The target is antibiotic biosynthesis monooxygenase from Gammaproteobacteria.

Target sequence: MFIVTVVFEIKPEKLQNFMTEMLLQADNSLLLEPDCHQFDVCQETDEPNRVFLYEVYSNEPAFQVHLASEHFATFSAHTHEWINEKTVNTWLRS

Starting antibody Fv, numbered sequentially along each chain: VH: QVQLQESGAEVMKPGASVKISCKATGYDFKGYYMEWMKQRPGGGLEYIGEIQIRTGTTYYNEKFKGKATFTADTSSNTAYMQLSSLTSEDSAVYYCARLSGLNDYWGQGTTLTVSS VL: DIELTQSPATLSVTPGDSVSLSCRASQSVEDFLHWYQQKSHEPPRLLIKYASTLASGIPSRFSGSGSGTDFTLSINSVETEDFGMYFCGQIYTISKTFGGGTKLEIK

Here is the predicted structure of the unmutated complex.
């Protein structure tokens, strides 16, 4: 399994809007991408404007399918002005 | 097979309203946005906006706020665009499209003619 | 709004020629730029997504390059079915915009 983690720093005044779009994107990835097996959206307990994603794909090509999707592009277009910082890491599940 | 079928051509008088339909088949209608474009004769495409089918949430390009209104009926898998207070500037071909998936799909286009 | 400027406006060629079409954005759109083909009385068809990725079912004679503000669509050995309009479109912002188009016509 190919694992992707993302940490966002979201503008506080846009957090509610971001969470709405992020949850839709998570749902779309699970619905539209057969090789997306898990997509968790979490907020840091003491810093709710820090949003953490845990994503599970069959392999790296499956993650590239996700990055090339129109629902990902739509999410990006809707939210990029609200994001102060985005950190992406990739992992192989042992 | 994904298919978007728009309603037929319309001839309208200035000041009227029109409602263009876009029937979707071949996919889970609720899982996608429906987007709308305008194309005037000999011109490029203009993005009108989109509706998120699952939630009914809409975005309108500023140029089309007050002109266009999007709705959808999930029981009939049909998206709608209403254009109000028609003028000759509204004469164009209008497309619905599903661009939020892995491939894009376009309706065949609805020609609107506004003349007195 | 991000303005997309396409050049040339018209390109007259003979089948078998190779051509390049330009699209320039008024500000960076990273690689969030698509290319479309449109024939008379038809909806647009996606050719290239994300500046350089060939869309499904599109012949390999089409290719795209560029990032940021300057983008190129290339057609290697134009075929008779390739004549028509070509548009670039940016999906970087929610208010998507399109170029004015390049008409590819037979010489």
């Amino acid at each position: 399994m190919f694992i992707v983690t993302v940490v966002f720093e979201i503008k506080p005044e846009k957090l509610q809007n971001f969470m709405t779009e992020m949850l839709l994107q998570a749902d779309n990835s699970l619905l539209l991408e057969p090789d997306c097996h898990q997509f968790d959206v979490c907020q840091e307990t003491d810093e709710p404007n820090r949003v953490f994603l845990y994503e599970v794909y069959s392999n790296e090509p499956a993650f590239q399918v996700h990055l090339a999707s129109e629902h990902f592009a739509t999410f990006s277009a809707h939210t990029h002005e609200w994001i102060n910082e985005k950190t992406v890491n990739t992992w192989l599940r042992s | 097979q994904v298919q978007l079928q728009e309603s037929g051509a319309e001839v309208m008088k200035p000041g009227a309203s029109v409602k263009i339909s876009c029937k979707a088949t071949g996919y889970d209608f609720k899982g996608y946005y429906m987007e709308w474009m305008k194309q005037r004769p000999g011109g490029g495409l203009e993005y009108i906006g989109e509706i998120q089918i699952r939630t009914g949430t809409t975005y309108y390009n500023e140029k089309f706020k007050g002109k266009a209104t999007f709705t959808a009926d999930t029981s009939s898998n049909t998206a709608y665009m209403q254009l109000s207070s028609l003028t000759s500037e509204d004469s164009a071909v209008y497309y619905c499209a599903r661009l939020s998936g892995l491939n894009d799909y376009w309706g065949q286009g609805t020609t609107l003619t506004v003349s007195s | 709004d991000i303005e997309l400027t396409q050049s040339p406006a018209t390109l007259s060629v003979t089948p078998g020629d190779s051509v390049s079409l330009s699209c320039r954005a008024s500000q960076s759109v990273e690689d969030f730029l698509h290319w479309y083909q449109q024939k008379s009385h038809e909806p647009p068809r996606l050719l290239i997504k994300y500046a350089s990725t060939l869309a499904s079912g599109i012949p390999s004679r089409f290719s795209g390059s560029g990032s940021g503000t300057d983008f190129t669509l290339s057609i290697n050995s134009v075929e008779t079915e390739d004549f028509g309009m070509y548009f670039c479109g940016q999906i970087y912002t929610i208010s998507k915009t399109f170029g004015g188009g390049t008409k590819l016509e037979i010489k």

Every structure and binding effect described here is computed rather than measured.

Light-chain Tyr50→Ile + Ile91→Met + Tyr92→Thr is expected to reduce affinity relative to the starting design. Originally, Tyr50 hydrogen-bonds to the backbone of target Ser69 and rests against Ala68 and Ala73, while Ile91 and Tyr92 meet target Ala73 and His80, respectively. The new design has no reliable pose, but isoleucine cannot supply tyrosine's hydrogen bond, a plausible cost.

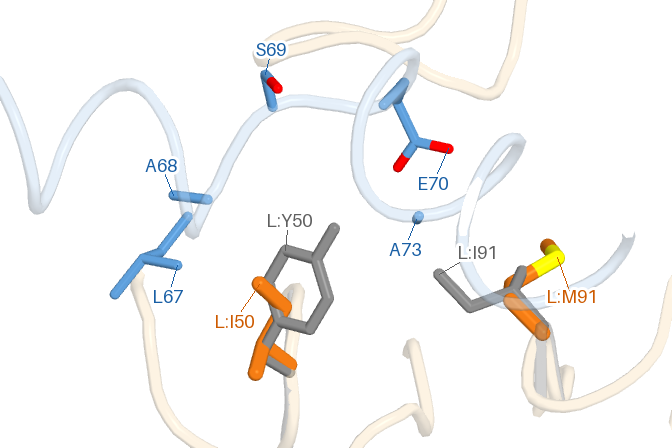
Light-chain Tyr50→Ile + Ile91→Met on the earlier pose near target Ala68, Ser69 and Ala73, with old side chains gray, new ones orange and target residues blue. The close-ups each come from a single predicted structure, whose polar contacts are dashed; the text goes by what most predictions agree on, which may be fewer bonds.

With heavy-chain Leu102→Thr + light-chain Ile91→Val + Ile94→Met, predicted affinity falls. The original side chains lie against target Ser69, Ala73 and His78, respectively. Shortening the first two may loosen this packing, although the new contacts are uncertain.

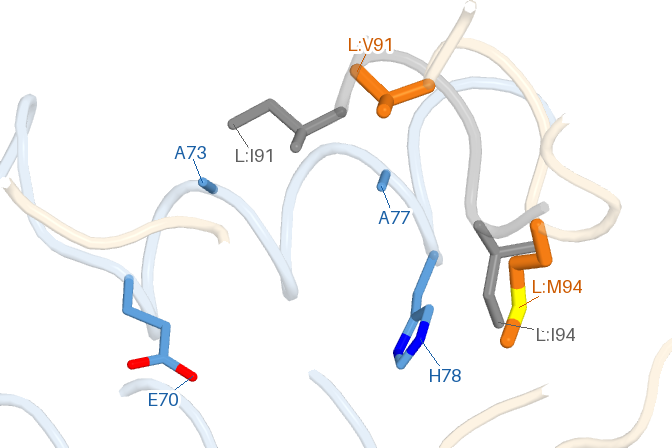
Light-chain Ile91→Val + Ile94→Met beside target Ala73, Ala77 and His78.

Heavy-chain Glu50→His + light-chain Tyr50→Met + Tyr92→Met + Ile94→Trp is predicted to be harmful. The swaps remove a carboxylate that hydrogen-bonds to target His78, along with two contacting tyrosines. No dependable pose shows whether the tryptophan fits.

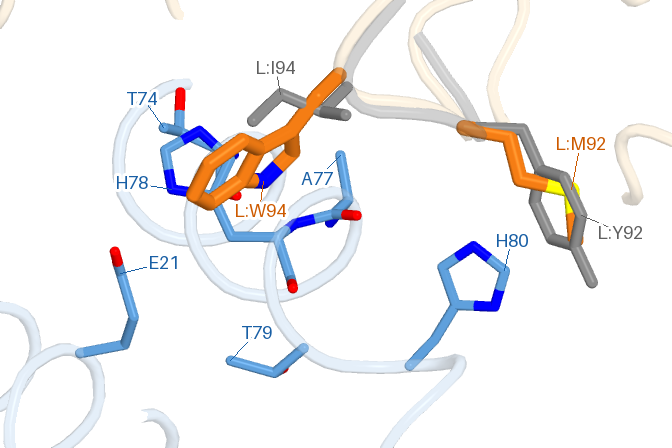
Light-chain Tyr92→Met + Ile94→Trp on the earlier pose, near target His78 and His80.

Heavy-chain Tyr33→Thr + Gly101→Ala + light-chain Lys49→His is predicted to be damaging. Tyr33 hydrogen-bonds to target Glu21 and contacts Leu24, Thr74 and His78, whereas the other two positions only graze the target. Threonine is probably too short to span that patch, though its placement is unresolved.

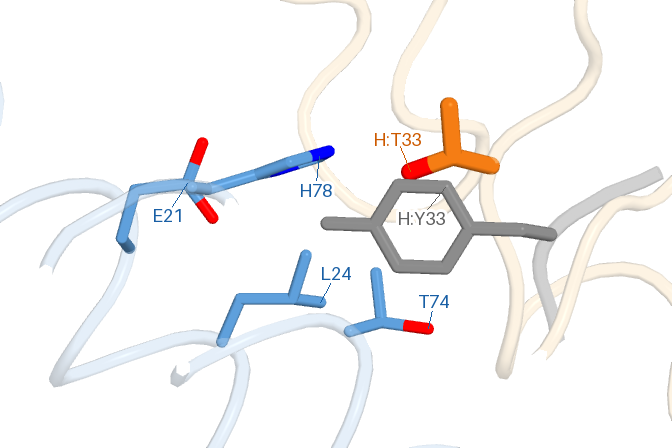
Heavy-chain Tyr33→Thr among target Glu21, Leu24, Thr74 and His78.

For heavy-chain Ser100→Ile + Leu102→Met + light-chain Tyr92→Trp + Thr93→Leu, predicted affinity falls. Ser100 sits close enough to target His71 for their backbones to hydrogen-bond. A larger, nonpolar side chain might disturb this approach, but the modelled complex is too uncertain to tell.

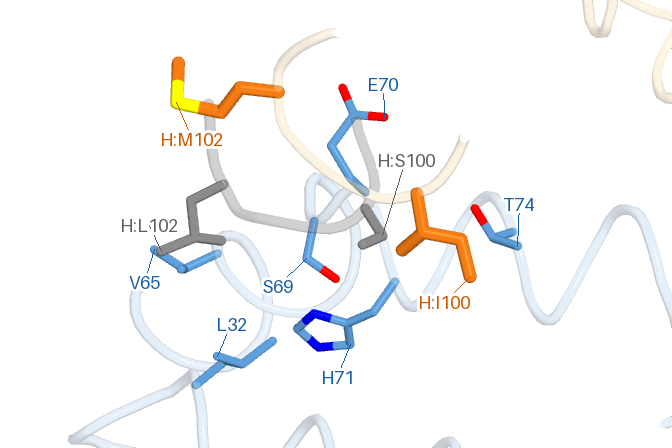
Heavy-chain Ser100→Ile + Leu102→Met beside target Ser69, Glu70 and His71.

Heavy-chain Gln52→His + Gly101→Phe + Leu102→Gln + light-chain Tyr92→His is expected to reduce affinity. The design replaces side chains that meet target Leu24, Ser69 and His80, and adds a ring where glycine skims target Glu70 and His71. Crowding is possible, with no trustworthy pose to confirm it.

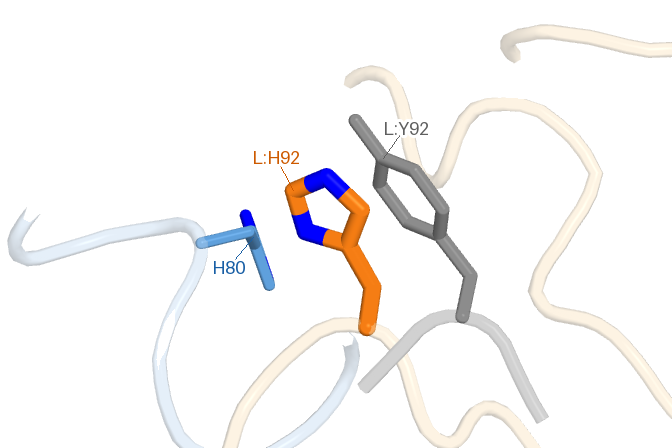
Light-chain Tyr92→His beside target His80.

Heavy-chain Gly31→Gln + Ser100→Arg + light-chain Lys49→Arg + Tyr50→Asp is predicted to be harmful. The new arrangement is unclear. Aspartate probably cannot reproduce the tyrosine's packing against target Ala68 and Ala73, and arginine may be too bulky beside target His71.

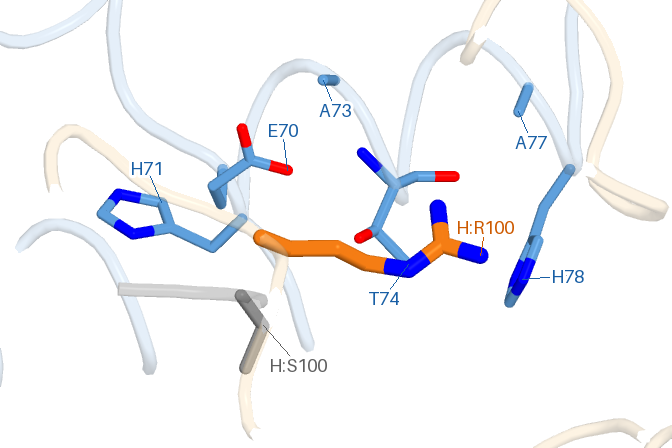
Heavy-chain Ser100→Arg on the earlier pose, near target Glu70, His71 and Thr74.

The single swap heavy-chain Gln52→Tyr is predicted to be damaging. Glutamine lies against target Leu24, while the tyrosine design cannot be placed reliably. Together with the earlier histidine swap, this suggests that a flexible side chain fits here better than a ring.

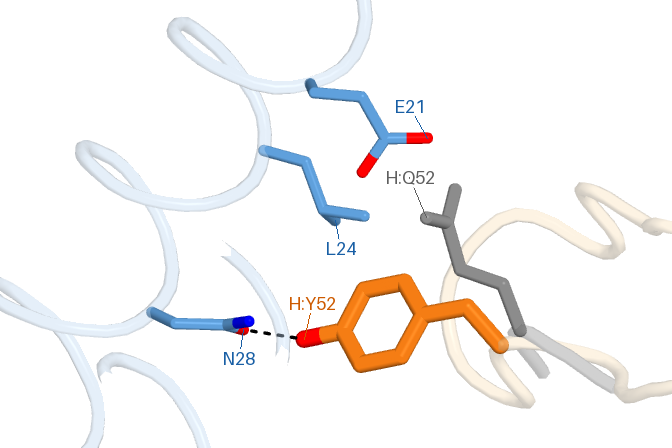
Heavy-chain Gln52→Tyr beside target Glu21, Leu24 and Asn28.

With heavy-chain Leu99→Met alone, predicted affinity falls. Leucine only brushes target Glu70 and methionine's position is uncertain, so the contacts do not explain the result.

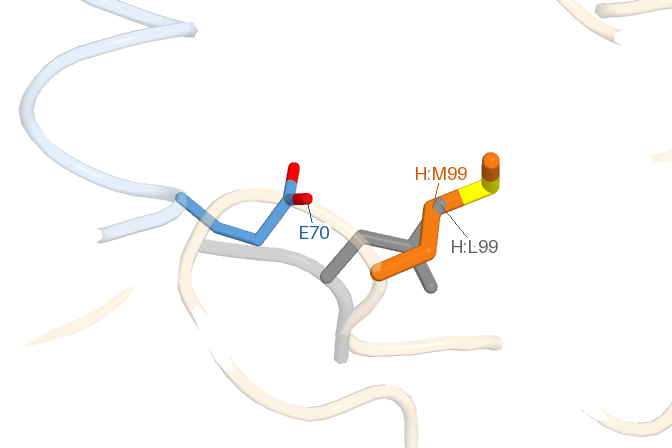
Heavy-chain Leu99→Met on the earlier pose, near target Glu70.

Heavy-chain Tyr32→Met + Ser100→Arg + light-chain Lys49→Val is expected to reduce affinity. It removes the ring that rests on target Leu32. Arginine could in principle pair with target Glu70, but no credible pose supports that pairing.

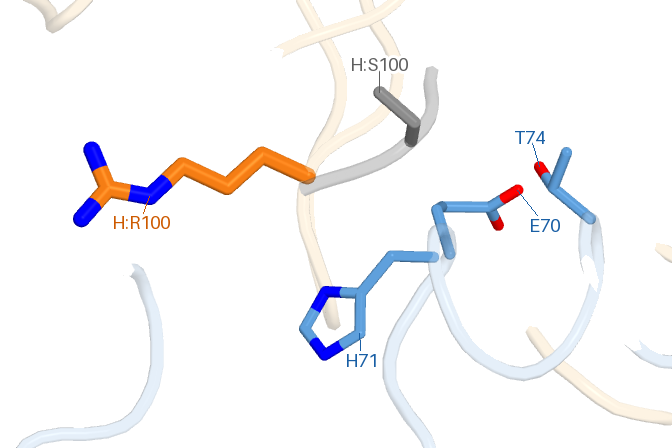
Heavy-chain Ser100→Arg overlaid on the earlier pose beside target Glu70, His71 and Thr74.

Heavy-chain Glu50→Ala + Leu99→Met + Gly101→Val + light-chain Phe32→Ala is predicted to be harmful, leaving the starting design as the running best. Although the pose is unresolved, the alanines probably forfeit the hydrogen bond to target His78 and the packing against target Ala73 and Ser76. The design also repeats the unfavorable methionine swap.

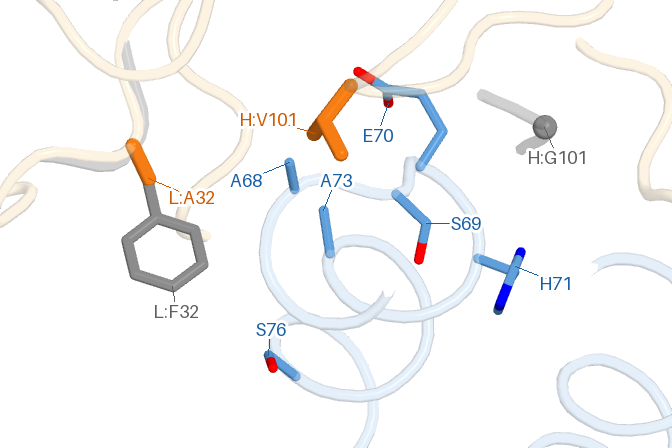
Heavy-chain Gly101→Val + light-chain Phe32→Ala on the earlier pose, near target Glu70, Ala73 and Ser76.

With heavy-chain Gly31→Ala + Tyr32→Phe + Ser100→Thr + light-chain Thr93→Ser, predicted affinity rises sharply, and this design becomes the running best. Each swap adds or removes just a methyl or hydroxyl group, yet the pose shifts. The Ala31 backbone hydrogen-bonds to target Asn28, which glycine only grazed, and the ring at position 32 moves from target Leu32 to Glu70 and His71. Thr100 contacts and hydrogen-bonds to target Glu70, replacing serine's bonding to His71, while Ser93 stays peripheral.

Elsewhere, heavy-chain Arg98 gains a salt bridge to target Glu70, heavy-chain Glu50 adds packing against target His78, and heavy-chain Tyr33 trades packing against target Leu24 for Glu21. Light-chain Tyr50 lets go of target Ala68 and Ser69. Fuller engagement of the acidic Glu70 may explain the gain, but no single swap can be credited.

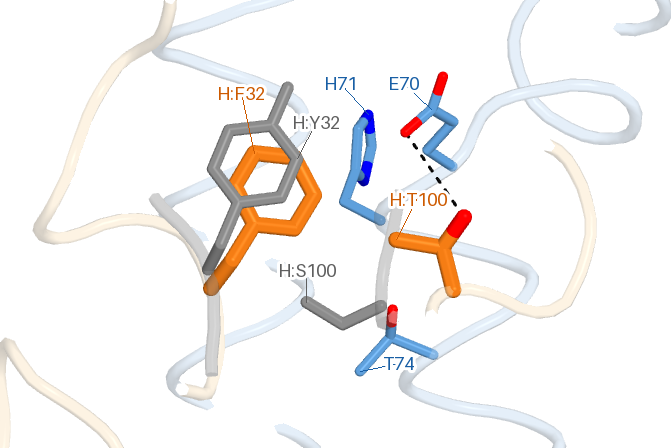
Heavy-chain Tyr32→Phe + Ser100→Thr near target Glu70, His71 and Thr74, with the old binder laid onto the new pose.

Adding heavy-chain Ile53→Pro is expected to enhance affinity greatly, and the swap is carried forward. Neither residue makes steady contact with the target. Light-chain Ile94 gains contact with target Trp82, while heavy-chain Tyr33 leaves target Thr74 and heavy-chain Thr100 loses its hydrogen bond to target Glu70. These changes hardly explain so large a gain, though proline may stiffen the CDR-H2 loop in a useful shape.

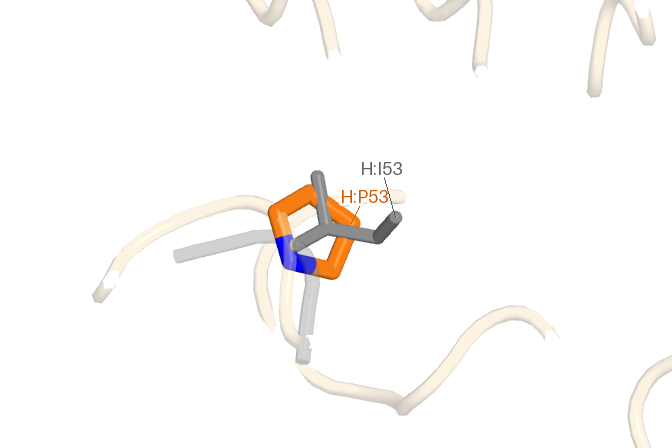
Heavy-chain Ile53→Pro, with no target residue near enough to draw.

On that background, heavy-chain Arg98→Asn is predicted to be damaging, so arginine stays. The short, neutral asparagine loses the salt bridge to target Glu70 and finds no steady partner. Heavy-chain Arg54 also loses its salt bridge to target Asp27. Its new hydrogen bond to target Asn28, and new packing between heavy-chain Thr100 and target His78, apparently fail to compensate.

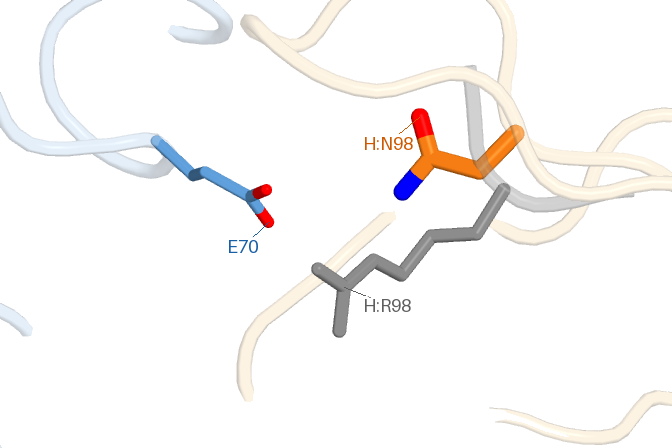
Heavy-chain Arg98→Asn beside target Glu70.

Heavy-chain Asp28→Val + Thr55→Asn + light-chain Ile91→Phe is predicted to be helpful and joins the running best. Val28 packs against target Leu32, which the charged aspartate scarcely reached, and Phe91 turns a glancing contact with target Ala77 into packing. Asn55 remains marginal, near target Thr20 rather than Leu24, and heavy-chain Thr100 regains its hydrogen bond to target Glu70. Better matching of nonpolar surfaces is a likely contributor, although the swaps are not tested separately.

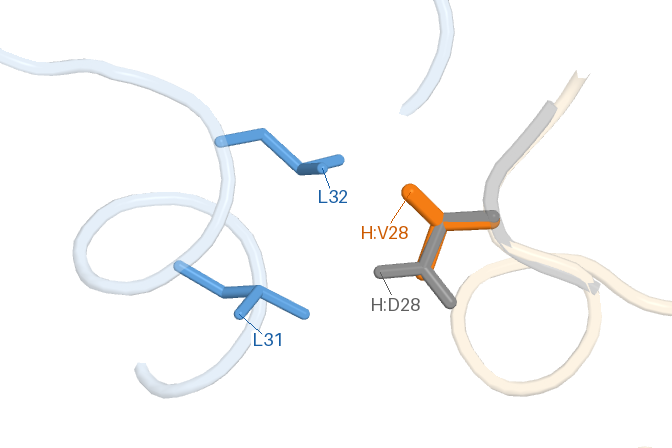
Heavy-chain Asp28→Val beside target Leu31 and Leu32.

This design is the best overall, with predicted affinity far above the start and a confidently modelled interface. It carries heavy-chain Asp28→Val + Gly31→Ala + Tyr32→Phe + Ile53→Pro + Thr55→Asn + Ser100→Thr and light-chain Ile91→Phe + Thr93→Ser.

Final sequences: VH: QVQLQESGAEVMKPGASVKISCKATGYVFKAFYMEWMKQRPGGGLEYIGEIQPRNGTTYYNEKFKGKATFTADTSSNTAYMQLSSLTSEDSAVYYCARLTGLNDYWGQGTTLTVSS VL: DIELTQSPATLSVTPGDSVSLSCRASQSVEDFLHWYQQKSHEPPRLLIKYASTLASGIPSRFSGSGSGTDFTLSINSVETEDFGMYFCGQFYSISKTFGGGTKLEIK

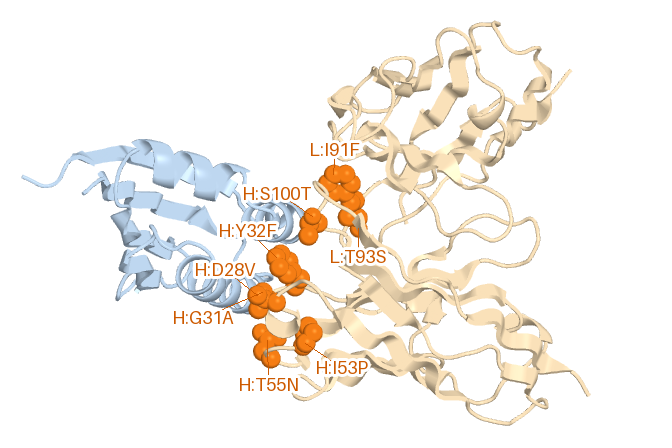
The final complex, with the target pale blue, the binder pale orange and side chains that differ from the start as orange spheres.

The predictions favor a binder that surrounds target Glu70 with a positive charge and hydrogen-bond donors, here heavy-chain Arg98, Thr100 and Asn103. Also on the heavy chain, Arg54 pairs with target Asp27, Tyr33 and Tyr59 hydrogen-bond to target Glu21, and Glu50 hydrogen-bonds to target His78. Nonpolar or aromatic side chains suit the remaining patches: heavy-chain Val28 and Phe32 at target Leu32, light-chain Phe91 at target Ala77, light-chain Phe32 and Tyr92 at target His80, and light-chain Ile94 at target His78 and Trp82.

Single heavy-chain swaps support proline at position 53 and argue against tyrosine at 52, asparagine at 98 and methionine at 99. More tentatively, since the evidence comes from combined swaps, the predictions favor keeping heavy-chain positions 31, 100 and 101 small and avoiding shorter side chains in place of heavy-chain Tyr33 and Glu50.